# Fitting a nanobody to a helix of ribosomal protein uL29

The surface we were looking at ran along one helix of the large ribosomal subunit protein uL29, from the Parcubacteria group, and into the following loop. Glycines left stretches of its backbone exposed, two phenylalanines stood out toward one end, and polar side chains, mostly basic, lined the edges.

Here is the target: METKELKKKSIEELNEILNGKRGELGKFRFDMGFGKNKNIKLGSSLRKDIARILTAINQIKNERN

And the starting nanobody: QLQLVESGGGLVQAGGSLRLSCTASGSVDQNGWFRQGPGKEREFVAVIQVKGPYTYYVDSVKGRFTISRDNAKNTLYLQMNSLKSEDTAVYYCAAAAEIKGRLKPYWGKGTRVTVSS

Folding the sequences together gives this model.
């Protein structure tokens, strides 16, 4: 998920994607708590996606001055 | 120890609805449902993050089941609509609570849901 592609989207679209990624991260943490998922890379990938979405939102807001 | 008390299971006809409840004896960070059908392994159904609230559902129940939580009552709900025979299972309330920096899992005893054709 590339930051420049994210900045082409509206803030509303970005928030929808962000909410979905936070739901997925929540499921991953739940699986880890129950010993059902040892895939640490999935958690890292989701956290990186969330950070990129938040960066894109902030950059869009800052480009408005 | 954190205790989870489920209720709301029963017999219902296909196409019907049922609402499960689960009350926790203490604070939880994540609350969700698993189910175990006849001859099957226990499978994930849905989870809610208490602080979000962010939700996630297994694909087979999306659009039919709604997970929610009344934080004042420390109670988890699962609204199950458009029930199918494939939804027949023992439904387990599950919770994860952070204790001394570790996220610890807890299970309820389960409540049986039977969907007749």
């Amino acid at each position: 998920m590339e930051t420049k592609e994210l900045k082409k989207k509206s803030i509303e679209e970005l928030n929808e994607i962000l909410n979905g990624k936070r739901g997925e991260l929540g499921k991953f943490r739940f699986d880890m708590g129950f010993g059902k998922n040892k895939n640490i890379k999935l958690g890292s990938s989701l956290r990186k996606d969330i950070a990129r979405i938040l960066t894109a939102i902030n950059q869009i807001k800052n480009e408005r001055n | 120890q954190l205790q989870l008390v489920e209720s709301g299971g029963g017999l219902v006809q296909a196409g019907g609805s049922l609402r499960l409840s689960c009350t926790a004896s203490g604070s939880v960070d994540q609350n969700g449902w698993f189910r175990q059908g006849p001859g099957k392994e226990r499978e994930f159904v849905a989870v809610i993050q208490v602080k979000g609230p962010y939700t996630y559902y297994v694909d087979s129940v999306k659009g039919r089941f709604t997970i929610s939580r009344d934080n004042a009552k420390n109670t988890l709900y699962l609204q199950m609509n458009s029930l199918k025979s494939e939804d027949t299972a023992v439904y387990y309330c599950a919770a994860a609570a952070e204790i001394k920096g570790r996220l610890k899992p807890y299970w309820g005893k389960g409540t049986r849901v039977t969907v007749s054709s």

Every structure and binding outcome here was computed, with no experiment behind it. Residues are numbered sequentially along each chain, not by an antibody scheme.

Let's walk along that helix. In the binder's CDR2 region, Y54 hydrogen-bonded to target R22, and Y56 lay across target G23, E24 and K27. Midway, binder Q30 and Q49 hydrogen-bonded to the backbone of target G26, while binder F34, F44 and V47 gathered around target F30. At the far end, binder A94, P105 and W107 met the target's own F34.

Each variant carried swaps in the nanobody and was compared with its parent, the best design up to that point.

## The face against the helix

We begin with G32E+Y56D+L103T, which was predicted to bind far worse. In the parent, Y56 covered target G23, E24 and K27, while G32, just after CDR1, and L103, in CDR3, only grazed the target. The variant had no reliable pose, so I can only infer that trading a broad ring for a negative charge near target E24 was costly.

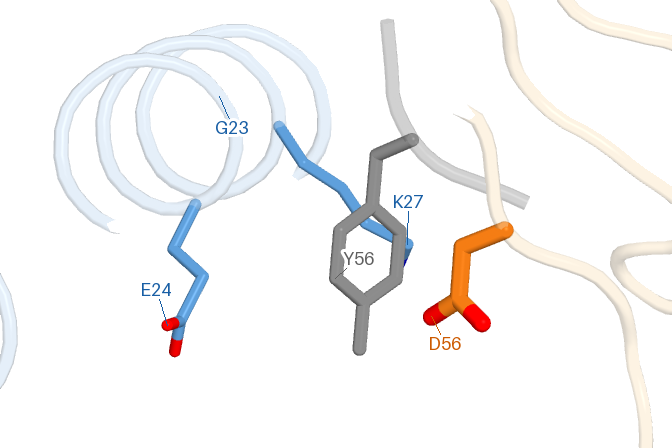
Y56D is shown with the old side chain in gray, the new one in orange, and target G23, E24 and K27 in blue. These views use one predicted model apiece and draw its polar contacts as dashes; the text goes by what most predictions agree on, which may be fewer bonds.

Q30I+Y54H+A95F was predicted to bind worse. Its placement was uncertain, but isoleucine's side chain could not have made Q30's hydrogen bond to target G26, and histidine may have fallen short of target R22. Phenylalanine also added bulk where A95 had just brushed target F34.

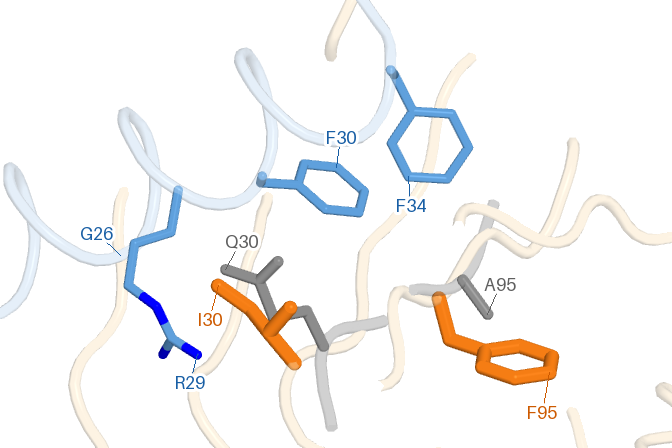
Q30I and A95F appear with target G26, R29, F30 and F34.

With G32F+Y56Q+A96F, predicted binding was again worse. Two large rings replaced tiny residues beside target F30 and F34, and the ring over target G23 disappeared. Pairing aromatics can look attractive, but there may have been no room for them; no dependable pose emerged to tell us.

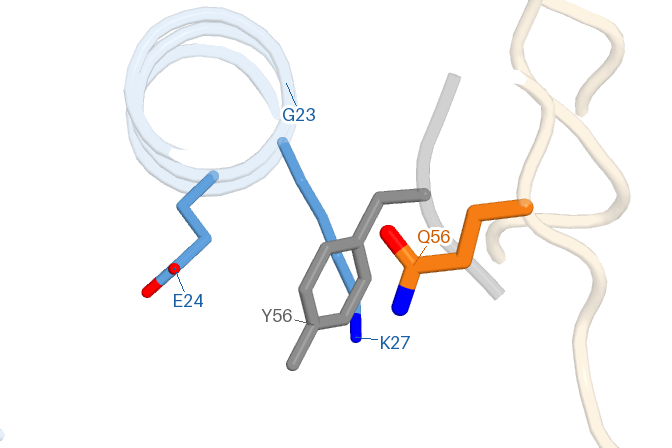
Y56Q is drawn beside target G23, E24 and K27.

Next came Y54L+Y106V, also predicted to bind worse, with its contacts unresolved. Binder Y106, at the end of CDR3, had hardly touched target F34. My suspicion therefore falls on position 54, where leucine offered neither a ring nor a hydrogen bond to target R22.

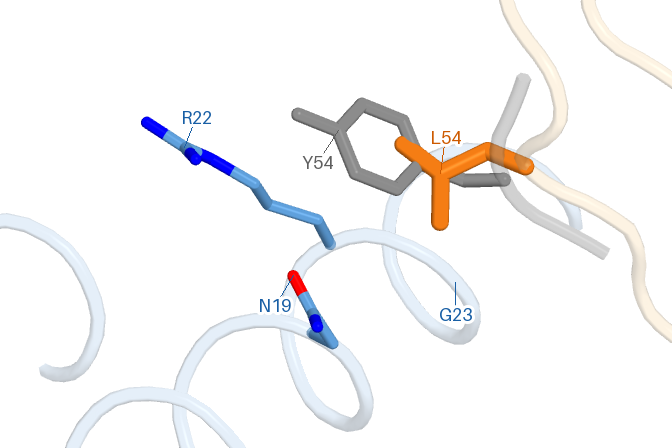
Y54L is shown with target N19, R22 and G23.

For G32A+L103K, the prediction was worse binding, without a clear pose. Alanine added just a methyl group near target F30, while lysine brought a positive charge to a position that had skimmed target R29. Either crowding or repulsion could have been responsible.

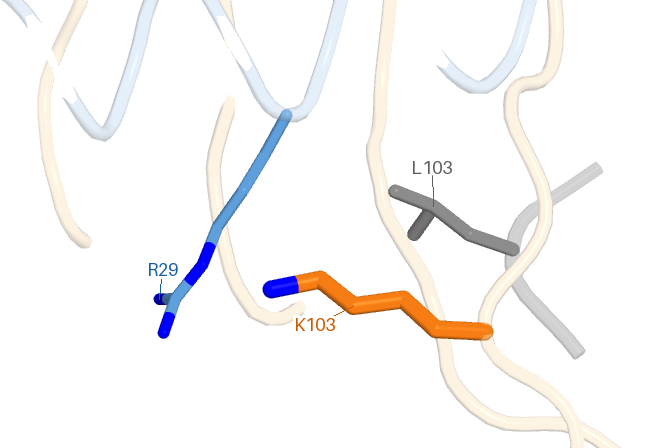
L103K appears next to target R29.

Q49M+Y54A+A94V was likewise predicted to bind worse. It removed the side chains that hydrogen-bonded to target G26 and R22, and enlarged a residue already resting against target F34. With no trustworthy model of the complex, I can't separate those effects.

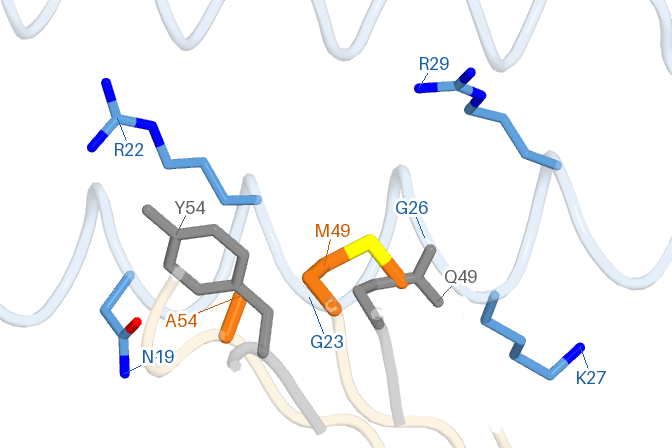
Y54A and Q49M are shown among target N19, R22, G23, G26, K27 and R29.

## CDR3 and the target from R29 to F34

G32Y+A95I+P105F was predicted to bind far worse. Binder P105 had nestled against target G33 and F34, while G32 and A95 had lightly touched target F30 and F34, respectively. All three grew, and no convincing pose remained, which suggested too much bulk for this close approach.

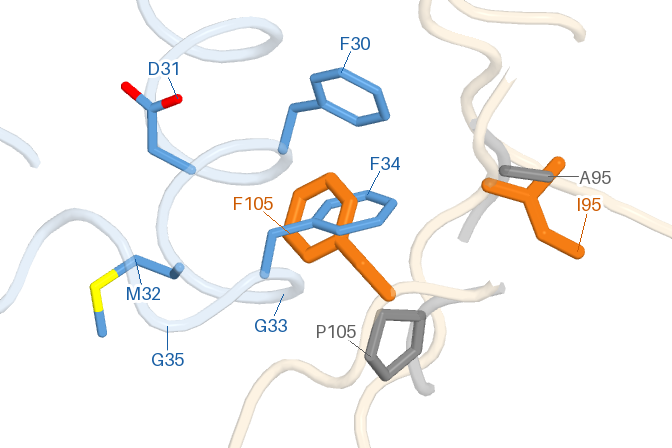
P105F and A95I are laid onto the parent's pose, beside target residues F30 through G35.

Now take G32P+P105A, for which modelled binding was worse and the pose uncertain. Alanine kept a small side chain at the position facing target G33 and F34. Proline at binder position 32 was chemically the harsher change, since it restricts the backbone and removes an amide hydrogen, and it may have distorted the strand beneath target F30.

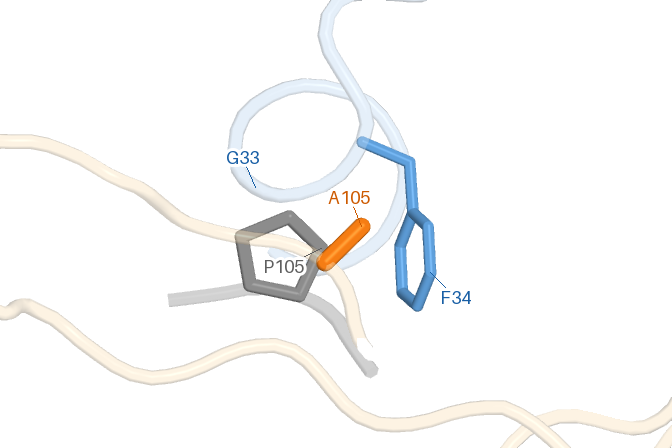
P105A is laid onto the parent's pose, with target G33 and F34.

Q49E+A96V+P105G was predicted to bind better, and it became the parent. Binder E49 exchanged the hydrogen bond to target G26 for a salt bridge with target R29. V96 settled against target F30, where alanine had only grazed target F34. And G105 made a backbone-to-backbone hydrogen bond with target G33, plausibly because removing the proline ring freed the main chain.

The neighbours shifted too. Binder Q30 gained packing against target G26, as did L103 against target R29, while binder F44, Y56 and A94 let go of target F30, E24 and F34, respectively. No single swap can claim the gain.

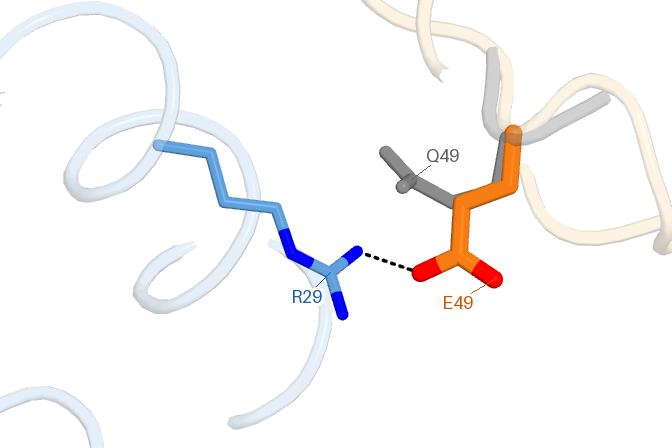
Q49E is shown with target R29, the old binder laid onto the new pose.

On that parent, Q30V+Y56T+Y106V was predicted to bind worse. V30 still touched target R29 and F30 but lost both its hydrogen bond and its packing with target G26. T56 found a hydrogen bond to the backbone of target G23, giving up the ring's coverage of G23 and K27, and V106 stayed peripheral. Extra packing by binder V47, A94 and V96 apparently did not compensate.

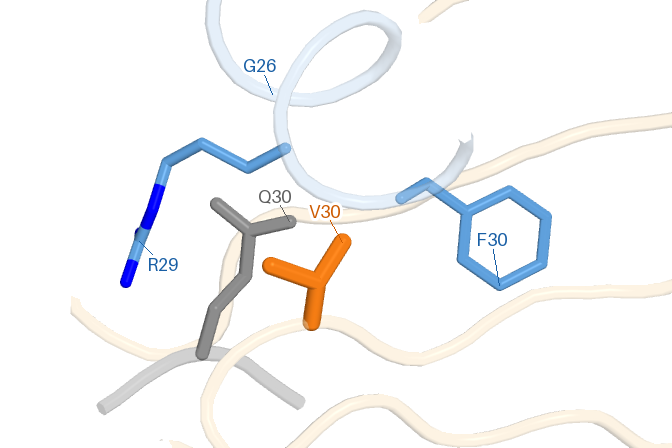
Q30V is drawn with target G26, R29 and F30.

E49V+L103I gave better predicted binding and was carried forward. You might not have expected that, because the salt bridge to target R29 vanished and V49 only brushed target R22 and G26. Binder Q30 also lost its hydrogen bond and its contact with R29.

In return, position 103 moved from target R29 to M32, binder F34 picked up target F34 and K36, and binder F44 regained target F30. My reading is that a closer hydrophobic fit outweighed the polar contacts, which have to compete with water.

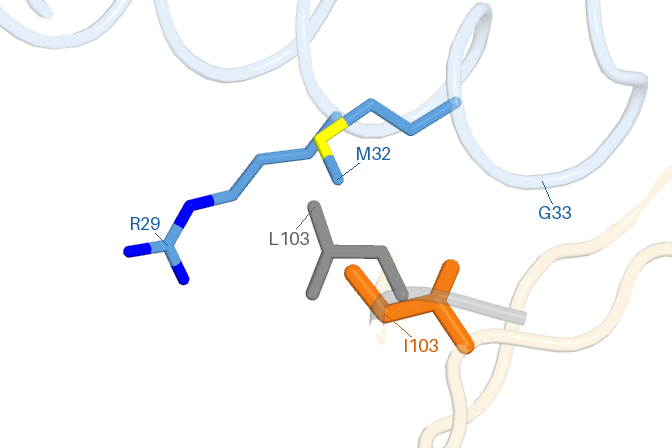
L103I appears with target R29, M32 and G33.

G32S+A95R+Y106H was predicted to bind far worse than this new parent. All three original residues had made only glancing contact with target F30 or F34, so lost contacts hardly explained it. The variant could not be placed reliably; perhaps a long, charged arginine fitted poorly at the base of CDR3, beside those rings.

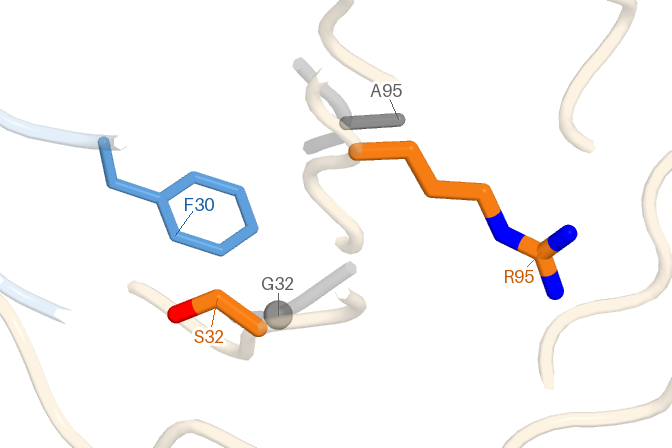
A95R and G32S are shown near target F30.

## The two ends of the site

With V49Y+Y56H+G105E, modelled binding was far worse and no firm pose emerged. Tyrosine added bulk near target R22 and G26, and histidine shrank the ring that, in this parent, spanned target G23, E24 and K27. Glutamate put a charged side chain where the binder's backbone had bonded to target G33. Any of these could have spoiled the fit.

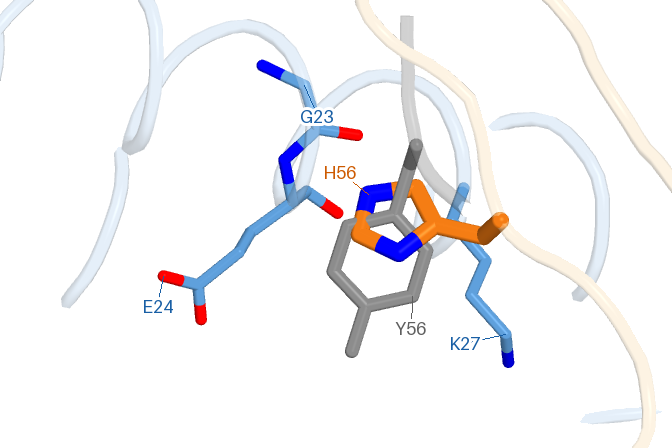
Y56H is drawn against target G23, E24 and K27.

P53G+Y54W+G105A was predicted to bind better and took over as the parent. W54 still lay against target R22, but its hydrogen bond now went to target N19, which it also packed against. The larger indole seemed to extend the binder's reach along the helix. Position 53 had no lasting target contact before or after, so any effect there was probably on the loop's shape.

At the other end, A105 traded the backbone hydrogen bond for packing against target G33 and F34, and binder I103 slipped off target M32. Recall that alanine at 105 had fared worse alongside G32P. That now pointed toward the proline at 32, although the parents differed.

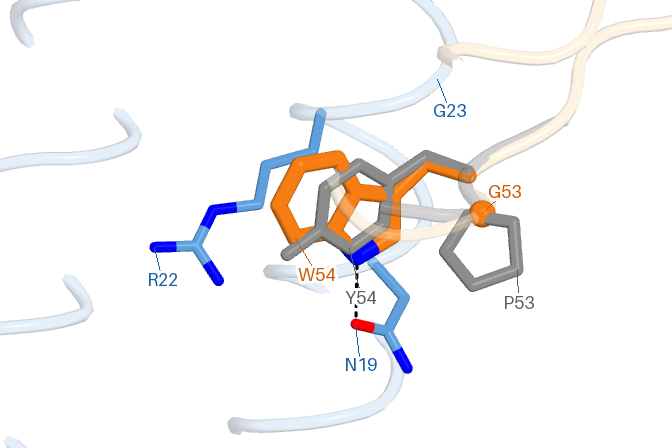
Y54W and P53G appear with target N19, R22 and G23.

Then came Y56R+A105M, predicted to bind far worse. Arginine might have paired with target E24, but target K27 was also nearby, and the tyrosine ring was gone. Methionine probably needed more room than alanine had against target G33 and F34. There was no credible pose in which to check either idea.

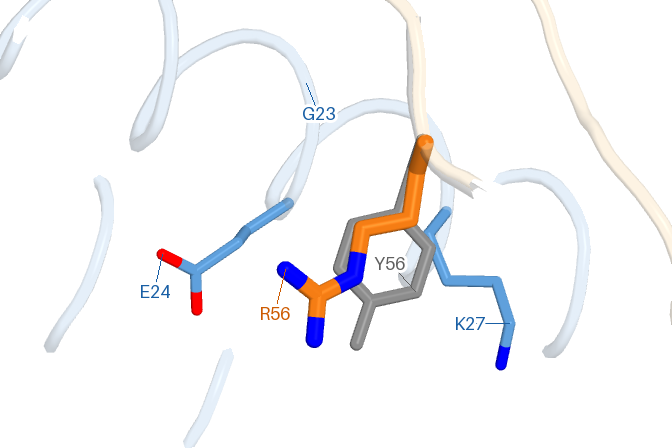
Y56R is laid onto the parent's pose, with target G23, E24 and K27.

For N31I+Y56H+A95L, predicted binding was worse. H56 held on to target G23 and K27 but lost E24. Despite their greasier side chains, I31 still only skimmed target F30, and L95 target F30 and F34. Binder W107 gained contact with target K36, but the reduced coverage at 56 may have mattered more.

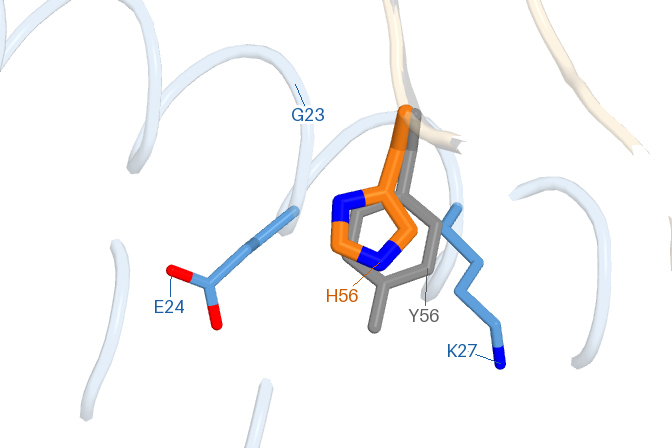
Y56H is shown alongside target G23, E24 and K27.

V47A+V96P+I103V was predicted to bind far worse, with no settled pose. V47 had pressed against target K27 and F30, and V96 against target F30, G33 and F34, whereas I103 had scarcely reached target G33. Trimming one valine and turning the other into proline plausibly undermined the packing around target F30.

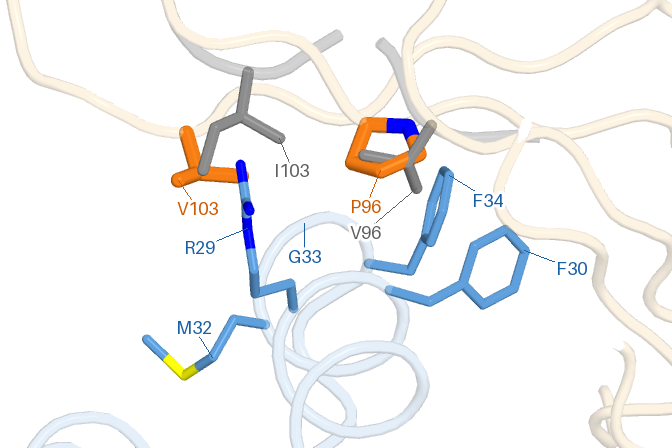
V96P and I103V are drawn with target R29, F30, M32, G33 and F34.

## The interface as a whole

The best design overall was the one produced by P53G+Y54W+G105A. Relative to the start it carried Q49V+P53G+Y54W+A96V+L103I+P105A, and it was predicted to bind far better, with a confidently modelled interface.

Here is its sequence: QLQLVESGGGLVQAGGSLRLSCTASGSVDQNGWFRQGPGKEREFVAVIVVKGGWTYYVDSVKGRFTISRDNAKNTLYLQMNSLKSEDTAVYYCAAVAEIKGRIKAYWGKGTRVTVSS

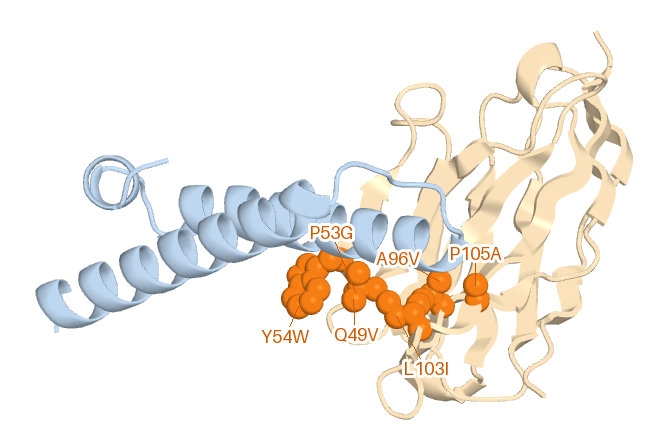
The final complex shows the target in pale blue and the binder in pale orange, with side chains that differ from the start as orange spheres.

So what did this target want? Swaps always came in groups, so these lessons are inferences. The predictions favored a hydrophobic cradle for target F30 and F34, built from binder F34, F44, V47, A94, V96, A105 and W107. They also favored broad aromatics at the other end, with tryptophan at 54 against target N19 and R22, and tyrosine at 56 across target G23, E24 and K27. In between, they kept glutamine at binder position 30 and did not require a salt bridge from 49.

As for what to avoid, every variant that replaced binder Y56, G32 or A95 was predicted to bind worse, as were those with a large residue at 105, or phenylalanine or proline at 96. Close to the target's phenylalanines, the predictions favored compact side chains on the binder: glycine at 32, alanine at 95, valine at 96, and alanine or glycine at 105.